# A minibinder against a KaiB domain-containing protein

The surface that the binder covers on this KaiB domain-containing protein from Hyphomicrobiales consists of an exposed strand edge, a neighbouring loop and parts of the flanking helices. A 92-residue minibinder meets it with its third strand and two helices.

Target sequence: MMALSNNAEERGCDRHILELYVAGDNLSSRRAIDNLDEIVSRLASRPDDVVVVDVRRDPKAAFSRQIFATPSLVSIRAGRRILIVGDLSDRDAVVERLSL

Starting binder: RKYRIIFFFEDFEGEPSRIVLDIDVNDETGQVTITIRTGKASNIAKALVARAAGELLVEAGLLSEEDYEVIMEIYEEILAEEIREIIRRRRQ

At the outset, binder V32 and I34 form backbone hydrogen bonds with target V85 and L83. The binder's first helix lies against target F63 and F68, while its second runs past target V55, P59 and the loop from Q66 to T70.

All structures and changes in binding described here are computed, and none has been confirmed by measurement. Each design adds mutations to the template, meaning the best design so far, and is compared with it.

## Around the target's Q66 and F68

With L57V, the predicted affinity of the binder for the target falls sharply. Binder L57, in the first helix, packs against target F68, whereas the valine variant has no reliable bound pose. Valine is shorter and less suited to a helix, so it may fail to support the packing around this ring.

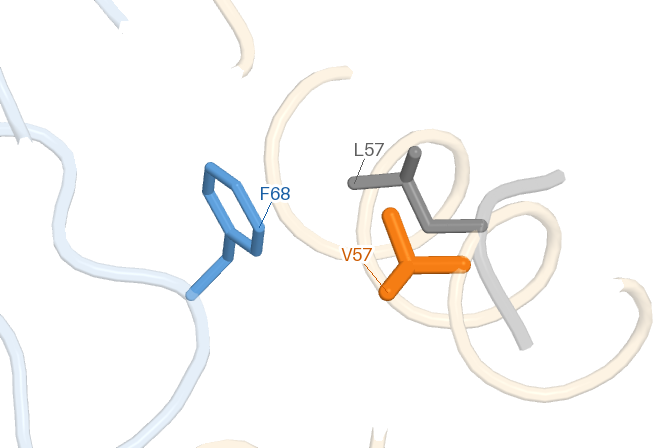
L57V beside target F68, with the old side chain in gray, the new one in orange and target residues in blue, as in all close-ups. Throughout, dashed lines are the polar contacts of just the one model drawn; only those that persist from model to model count as bonds in the text.

If the binder takes on I36N, its engagement with the target will likely be impaired. On the third strand, I36 rests against target Q66. Asparagine replaces that packing with a hydrogen bond to Q66, while binder T38 loses its own bond to the same residue. The exchange appears to give up nonpolar surface for little polar gain.

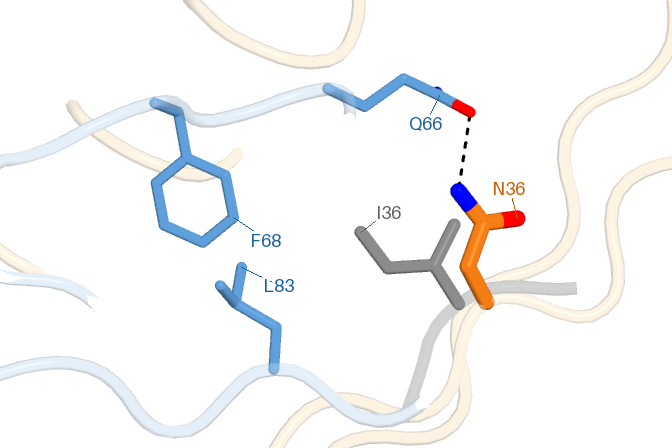
I36N with target Q66, F68 and L83.

I36K is also predicted to yield a looser binder. Lysine likewise takes over the hydrogen bond to target Q66 from T38, and a new contact between binder L63 and target F68 does not compensate. Two quite different polar residues fare alike, suggesting that this position needs hydrophobic packing.

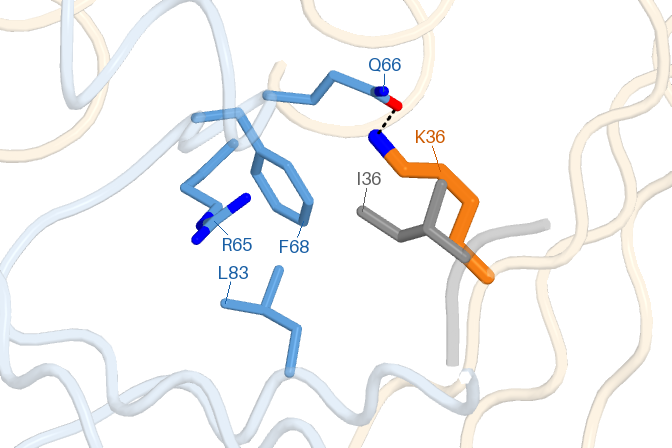
I36K with target R65, Q66, F68 and L83.

The next mutation is I34M, and the resulting binder is expected to be weaker than the template. I34 contacts target F68, L83 and V85. Methionine keeps the backbone bond to L83 but no longer touches V85, and the T38 bond to target Q66 disappears. A flexible, unbranched side chain may steady the paired strand less well than isoleucine.

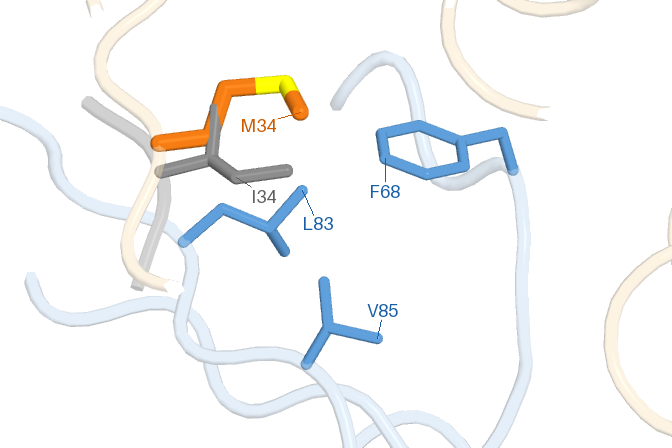
I34M with target F68, L83 and V85.

The model indicates that Y68W leaves the strength of the interface about the same. Binder Y68, in the second helix, only grazes target F68, and tryptophan does no more. Binder M72 loses its contact with that ring at no evident cost. The template remains the starting sequence.

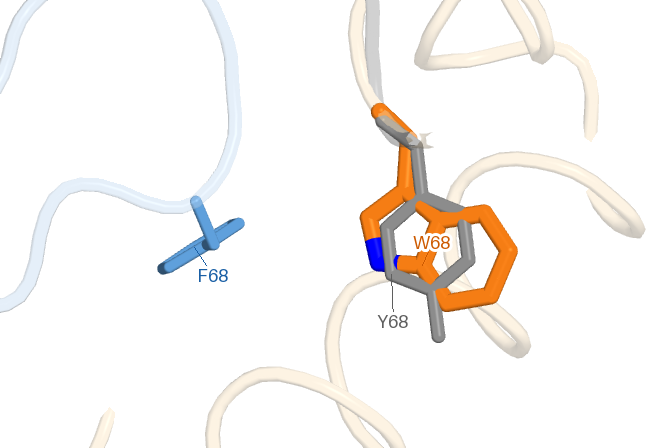
Binder mutation Y68W near target F68.

## The second helix and the paired strand

I74T/I78V weakens predicted binding. In the template, I74 covers target V55 and P59, and I78 covers P59, K60 and F63. The variant cannot be placed on the target with confidence. Both mutations remove hydrophobic bulk from one helix face, a plausible cause, although their effects cannot be separated.

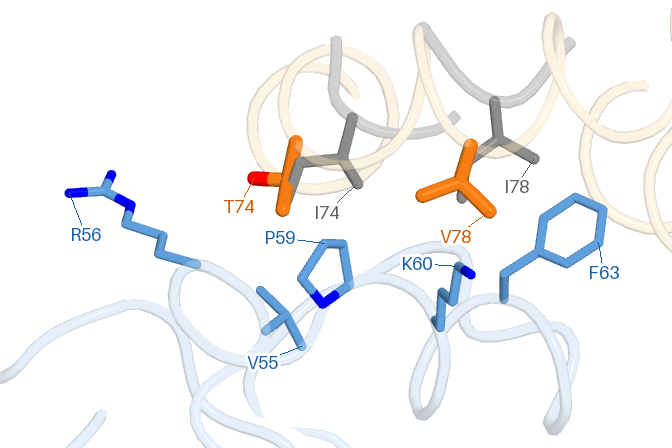
I74T/I78V with target V55, R56, P59, K60 and F63.

With L57M/I78N, computed affinity falls. Methionine preserves the contact of position 57 with target F68, while asparagine at 78 keeps K60 and F63 but lets go of P59. Binder I36 and T38 also lose target Q66, which A50 now touches, and N43 loses target F63. A polar amide seems a poor partner for proline and phenylalanine, but either mutation could be responsible.

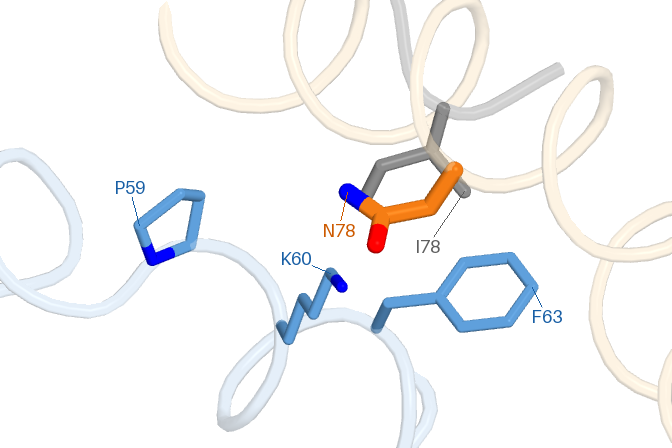
I78N with target P59, K60 and F63.

If the binder takes on Q31L/I71L, its engagement will likely be enhanced. At 31, leucine gives up glutamine's hydrogen bond to the backbone of target V85, retains I84 and adds packing on A93. Binder T29 loses its bond to target D90. At 71, leucine touches the same residues as isoleucine: target V55 and I67 through T70. Better nonpolar coverage at 31 or leucine's greater helix preference at 71 could explain the gain. This design becomes the template.

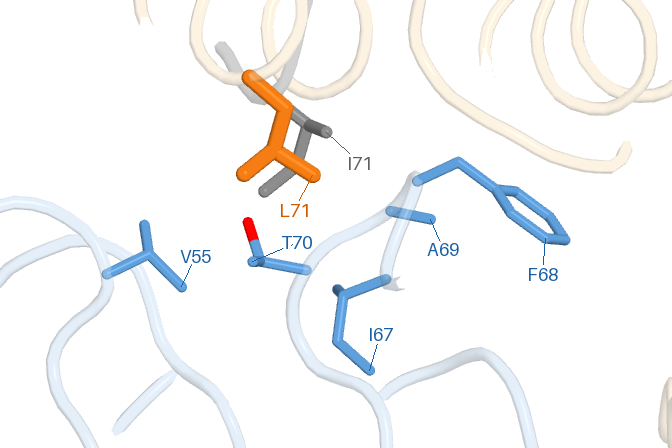
I71L with target V55, I67, F68, A69 and T70.

I34M/I78L, applied to this template, is predicted to yield a looser binder. M34 keeps target F68 and the backbone bond to L83 but loses side-chain packing on L83, and L78 loses target P59. Binder V32, T33 and T38 shed contacts too. Since I34M was already unfavorable alone, the result says little about leucine at 78.

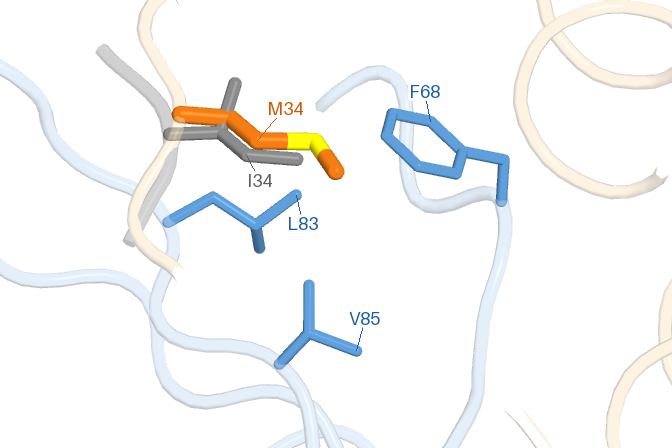
I34M with target F68, L83 and V85.

In the case of T35I, the binder is expected to hold about as tightly as the template. T35, on the paired strand, lies at the fringe of target R81, I82 and R97. Isoleucine makes a definite contact with I82, but this extra hydrophobic packing brings no apparent benefit, and it is not kept.

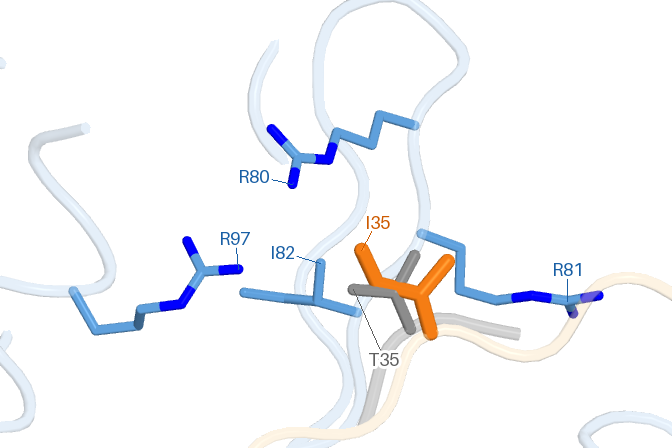
T35I with target R80, R81, I82 and R97.

## The target's loop at A69 and T70

According to the model, L63Y greatly strengthens the interface. Binder L63, in the loop between the helices, contacts target A69. Tyrosine keeps that contact, extends to T70 and forms a hydrogen bond with its backbone. Binder L21 and I36 gain target F68 and L57 gains V85, while L71 loses T70 and M72 loses F68. A rigid ring tipped with a hydroxyl seems well matched to a loop offering both a small nonpolar surface and an available backbone group. L63Y joins the template.

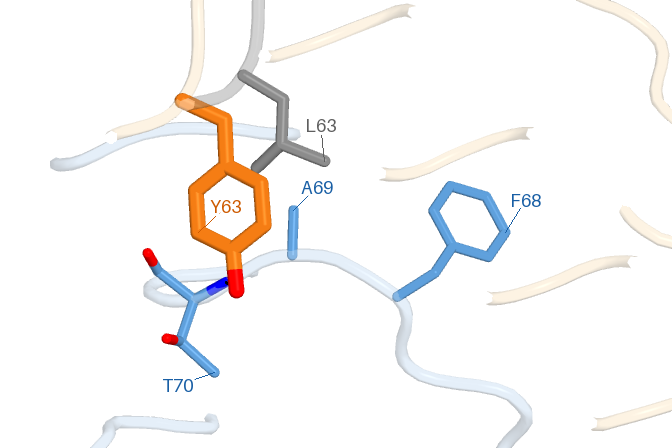
L63Y with target F68, A69 and T70.

Y63W weakens binding in the prediction. Tryptophan retains the packing on target A69 and T70 and the hydrogen bond to the T70 backbone, and it even reaches F68. The contacts therefore do not explain the decline. The larger ring may fit with more strain or present its donor at a poorer angle.

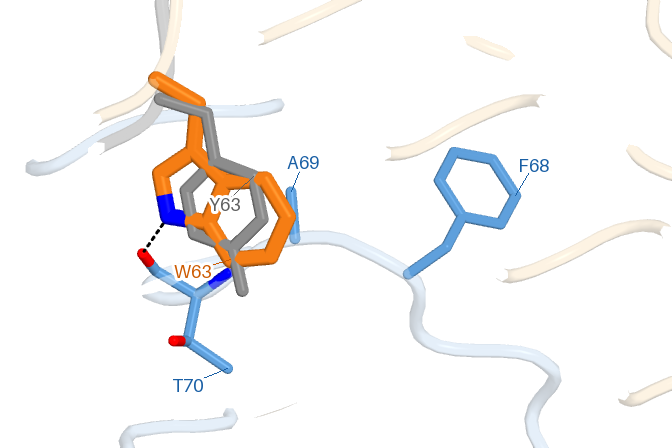
Y63W with target F68, A69 and T70.

## The rim, the strand and the first helix

With V70S, predicted affinity stays about where it was. Binder V70, in the second helix, just brushes target R56, and serine makes no persistent contact. Binder I74 loses R56 while K46 picks up target Q66. Position 70 appears peripheral, and the template keeps its valine.

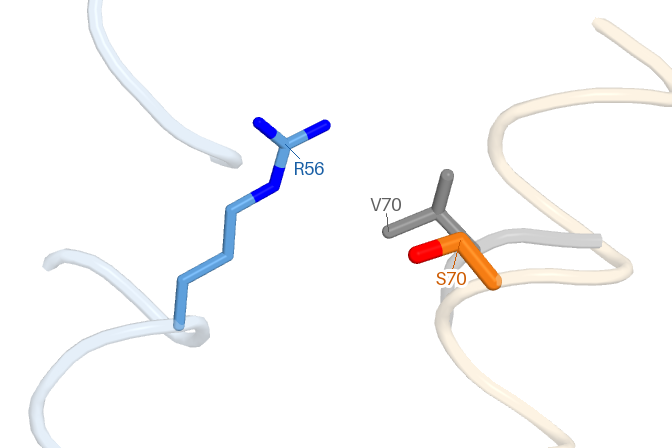
V70S near target R56.

If the binder takes on D27E/T33E, its engagement will likely be preserved. Loop position 27 has no lasting target contact with either acid. Where T33 makes only glancing contacts, glutamate packs on target I82 and R97 and forms a salt bridge with R97. Other contacts shift both ways, including the loss of target F68 by binder I34. An exposed ion pair competes with water, which may be why it earns nothing here. Neither mutation is retained.

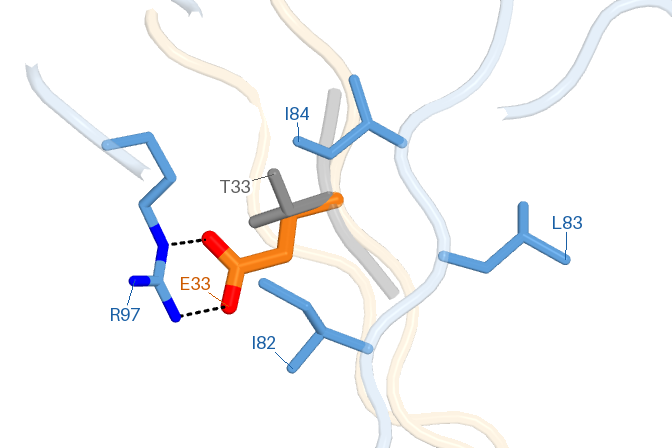
T33E with target I82, L83, I84 and R97.

I34V/K46I is predicted to yield a tighter binder. Valine keeps target F68 and the backbone bond to L83, but gives up packing on L83 and V85. In the first helix, K46 touches target F63, whereas isoleucine covers both F63 and Q66. Among other shifts, binder T38 trades its hydrogen bond to Q66 for packing, D67 bonds to target S28, and L71 regains target T70.

The gain may come from the hydrophobic residue at 46, though neither mutation is tested alone. Valine, like methionine, loses target V85, so that contact is unlikely to explain the I34M result by itself; the β-branching that valine shares with isoleucine may matter more. Both mutations enter the template.

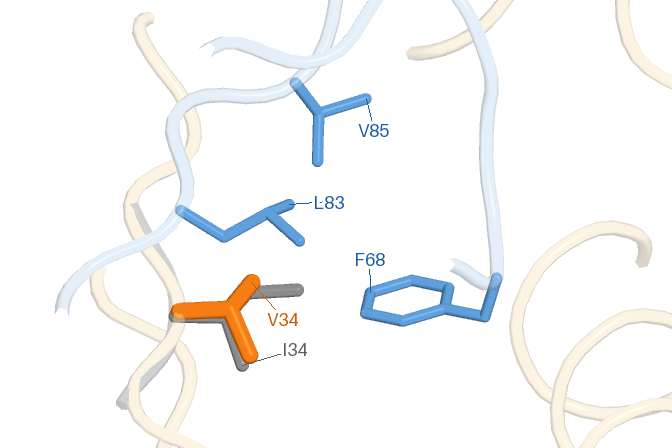
I34V with target F68, L83 and V85.

The next pair is V20T/N43A, and the result is expected to bind about as well as the template. Position 20, on the second strand, makes no sustained target contact before or after. A43 touches target F63 as asparagine does, suggesting that the amide is dispensable, and binder V34 recovers packing on target L83. The template is unchanged.

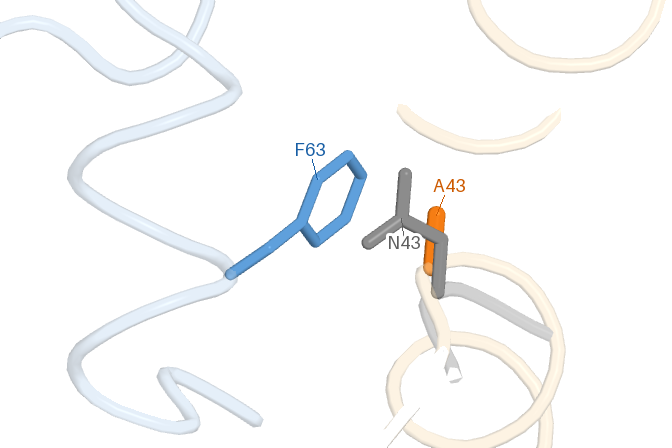
N43A beside target F63.

## Along the face of the second helix

The model indicates that D67E/Y75R severely weakens the interface. In the template, binder D67 hydrogen-bonds to target S28, while Y75 packs on target F63 and bonds to the backbone of I67. No dependable pose emerges for the variant. Replacing a rigid aromatic ring with a flexible, charged chain is the likelier cause, but D67E may contribute.

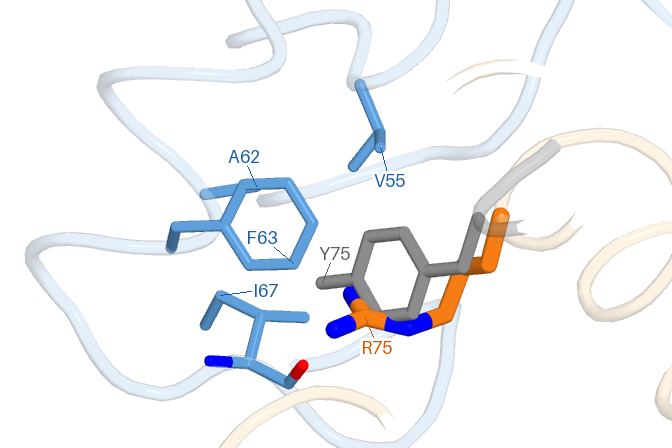
Y75R, with the variant laid onto the template's pose, beside target V55, A62, F63 and I67.

I74L leaves predicted binding essentially unchanged. Isoleucine here contacts target A23 and R56, and leucine shifts to V55 and R56. The site seems to accept either shape of a similarly sized hydrophobic residue, and isoleucine stays.

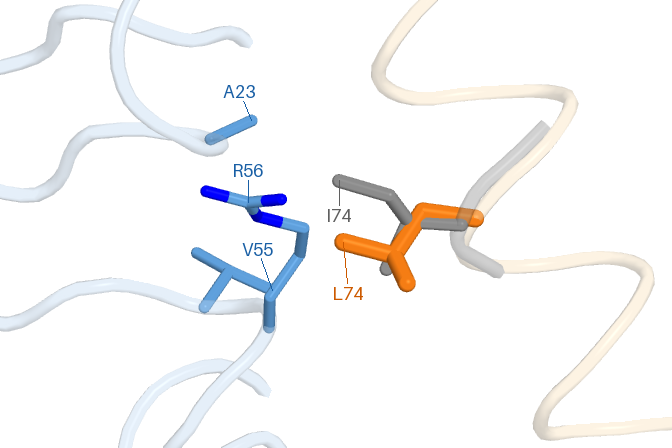
I74L with target A23, V55 and R56.

With Y63W/Y75A, computed affinity falls steeply. W63 keeps target A69 and the bond to the T70 backbone, and adds packing on T70 and V85. A75 still touches target F63 but cannot form tyrosine's bond to the backbone of I67. Binder T38 and N43 lose contacts as others rearrange. Y63W alone caused a smaller decline on an earlier template, so losing Y75 probably adds to the damage.

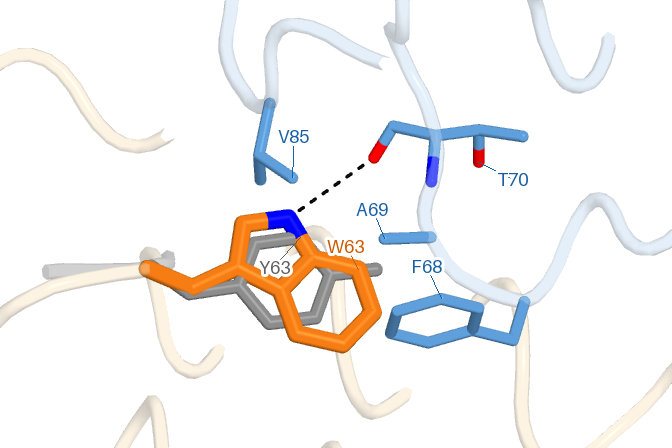
Y63W with target F68, A69, T70 and V85.

## The interface as a whole

The best design carries Q31L/I34V/K46I/L63Y/I71L. It is predicted to bind far better than the starting sequence, with a confidently modelled interface.

Final binder: RKYRIIFFFEDFEGEPSRIVLDIDVNDETGLVTVTIRTGKASNIAIALVARAAGELLVEAGLYSEEDYEVLMEIYEEILAEEIREIIRRRRQ

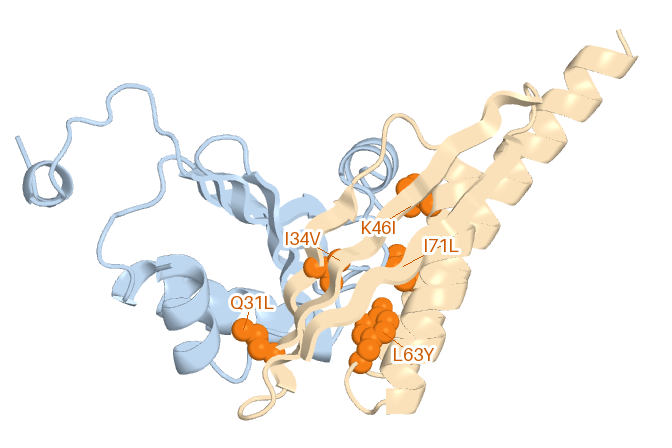
The final complex, with the target in pale blue, the binder in pale orange and side chains that differ from the start as orange spheres.

The predictions favor a binder that pairs with the target's strand at L83 and V85 through the backbone of positions 32 and 34, and surrounds target F63 and F68 with nonpolar side chains. They prefer isoleucine or valine to methionine at binder position 34, isoleucine to polar residues at 36, and leucine to valine at 57. Leucines at 31 and 71 and isoleucine at 46 also suit the surface, though each is supported only as part of a pair.

The target's loop appears to call for rings that can also hydrogen-bond to its backbone. Tyrosine at binder 63, reaching target T70, gives the clearest predicted gain, and tryptophan is a poorer substitute. Tyrosine at 75, reaching target I67, is best retained, as are isoleucine or leucine at 74 and isoleucine at 78, although the losses at these positions all come from double mutations.

The predictions offer little reward for changes at binder positions 20, 27, 33, 35, 43, 68 and 70, even when these add packing or a salt bridge. They disfavor shrinking the side chains that cover the target's hydrophobic patch, and trading the packing on target Q66 for a hydrogen bond.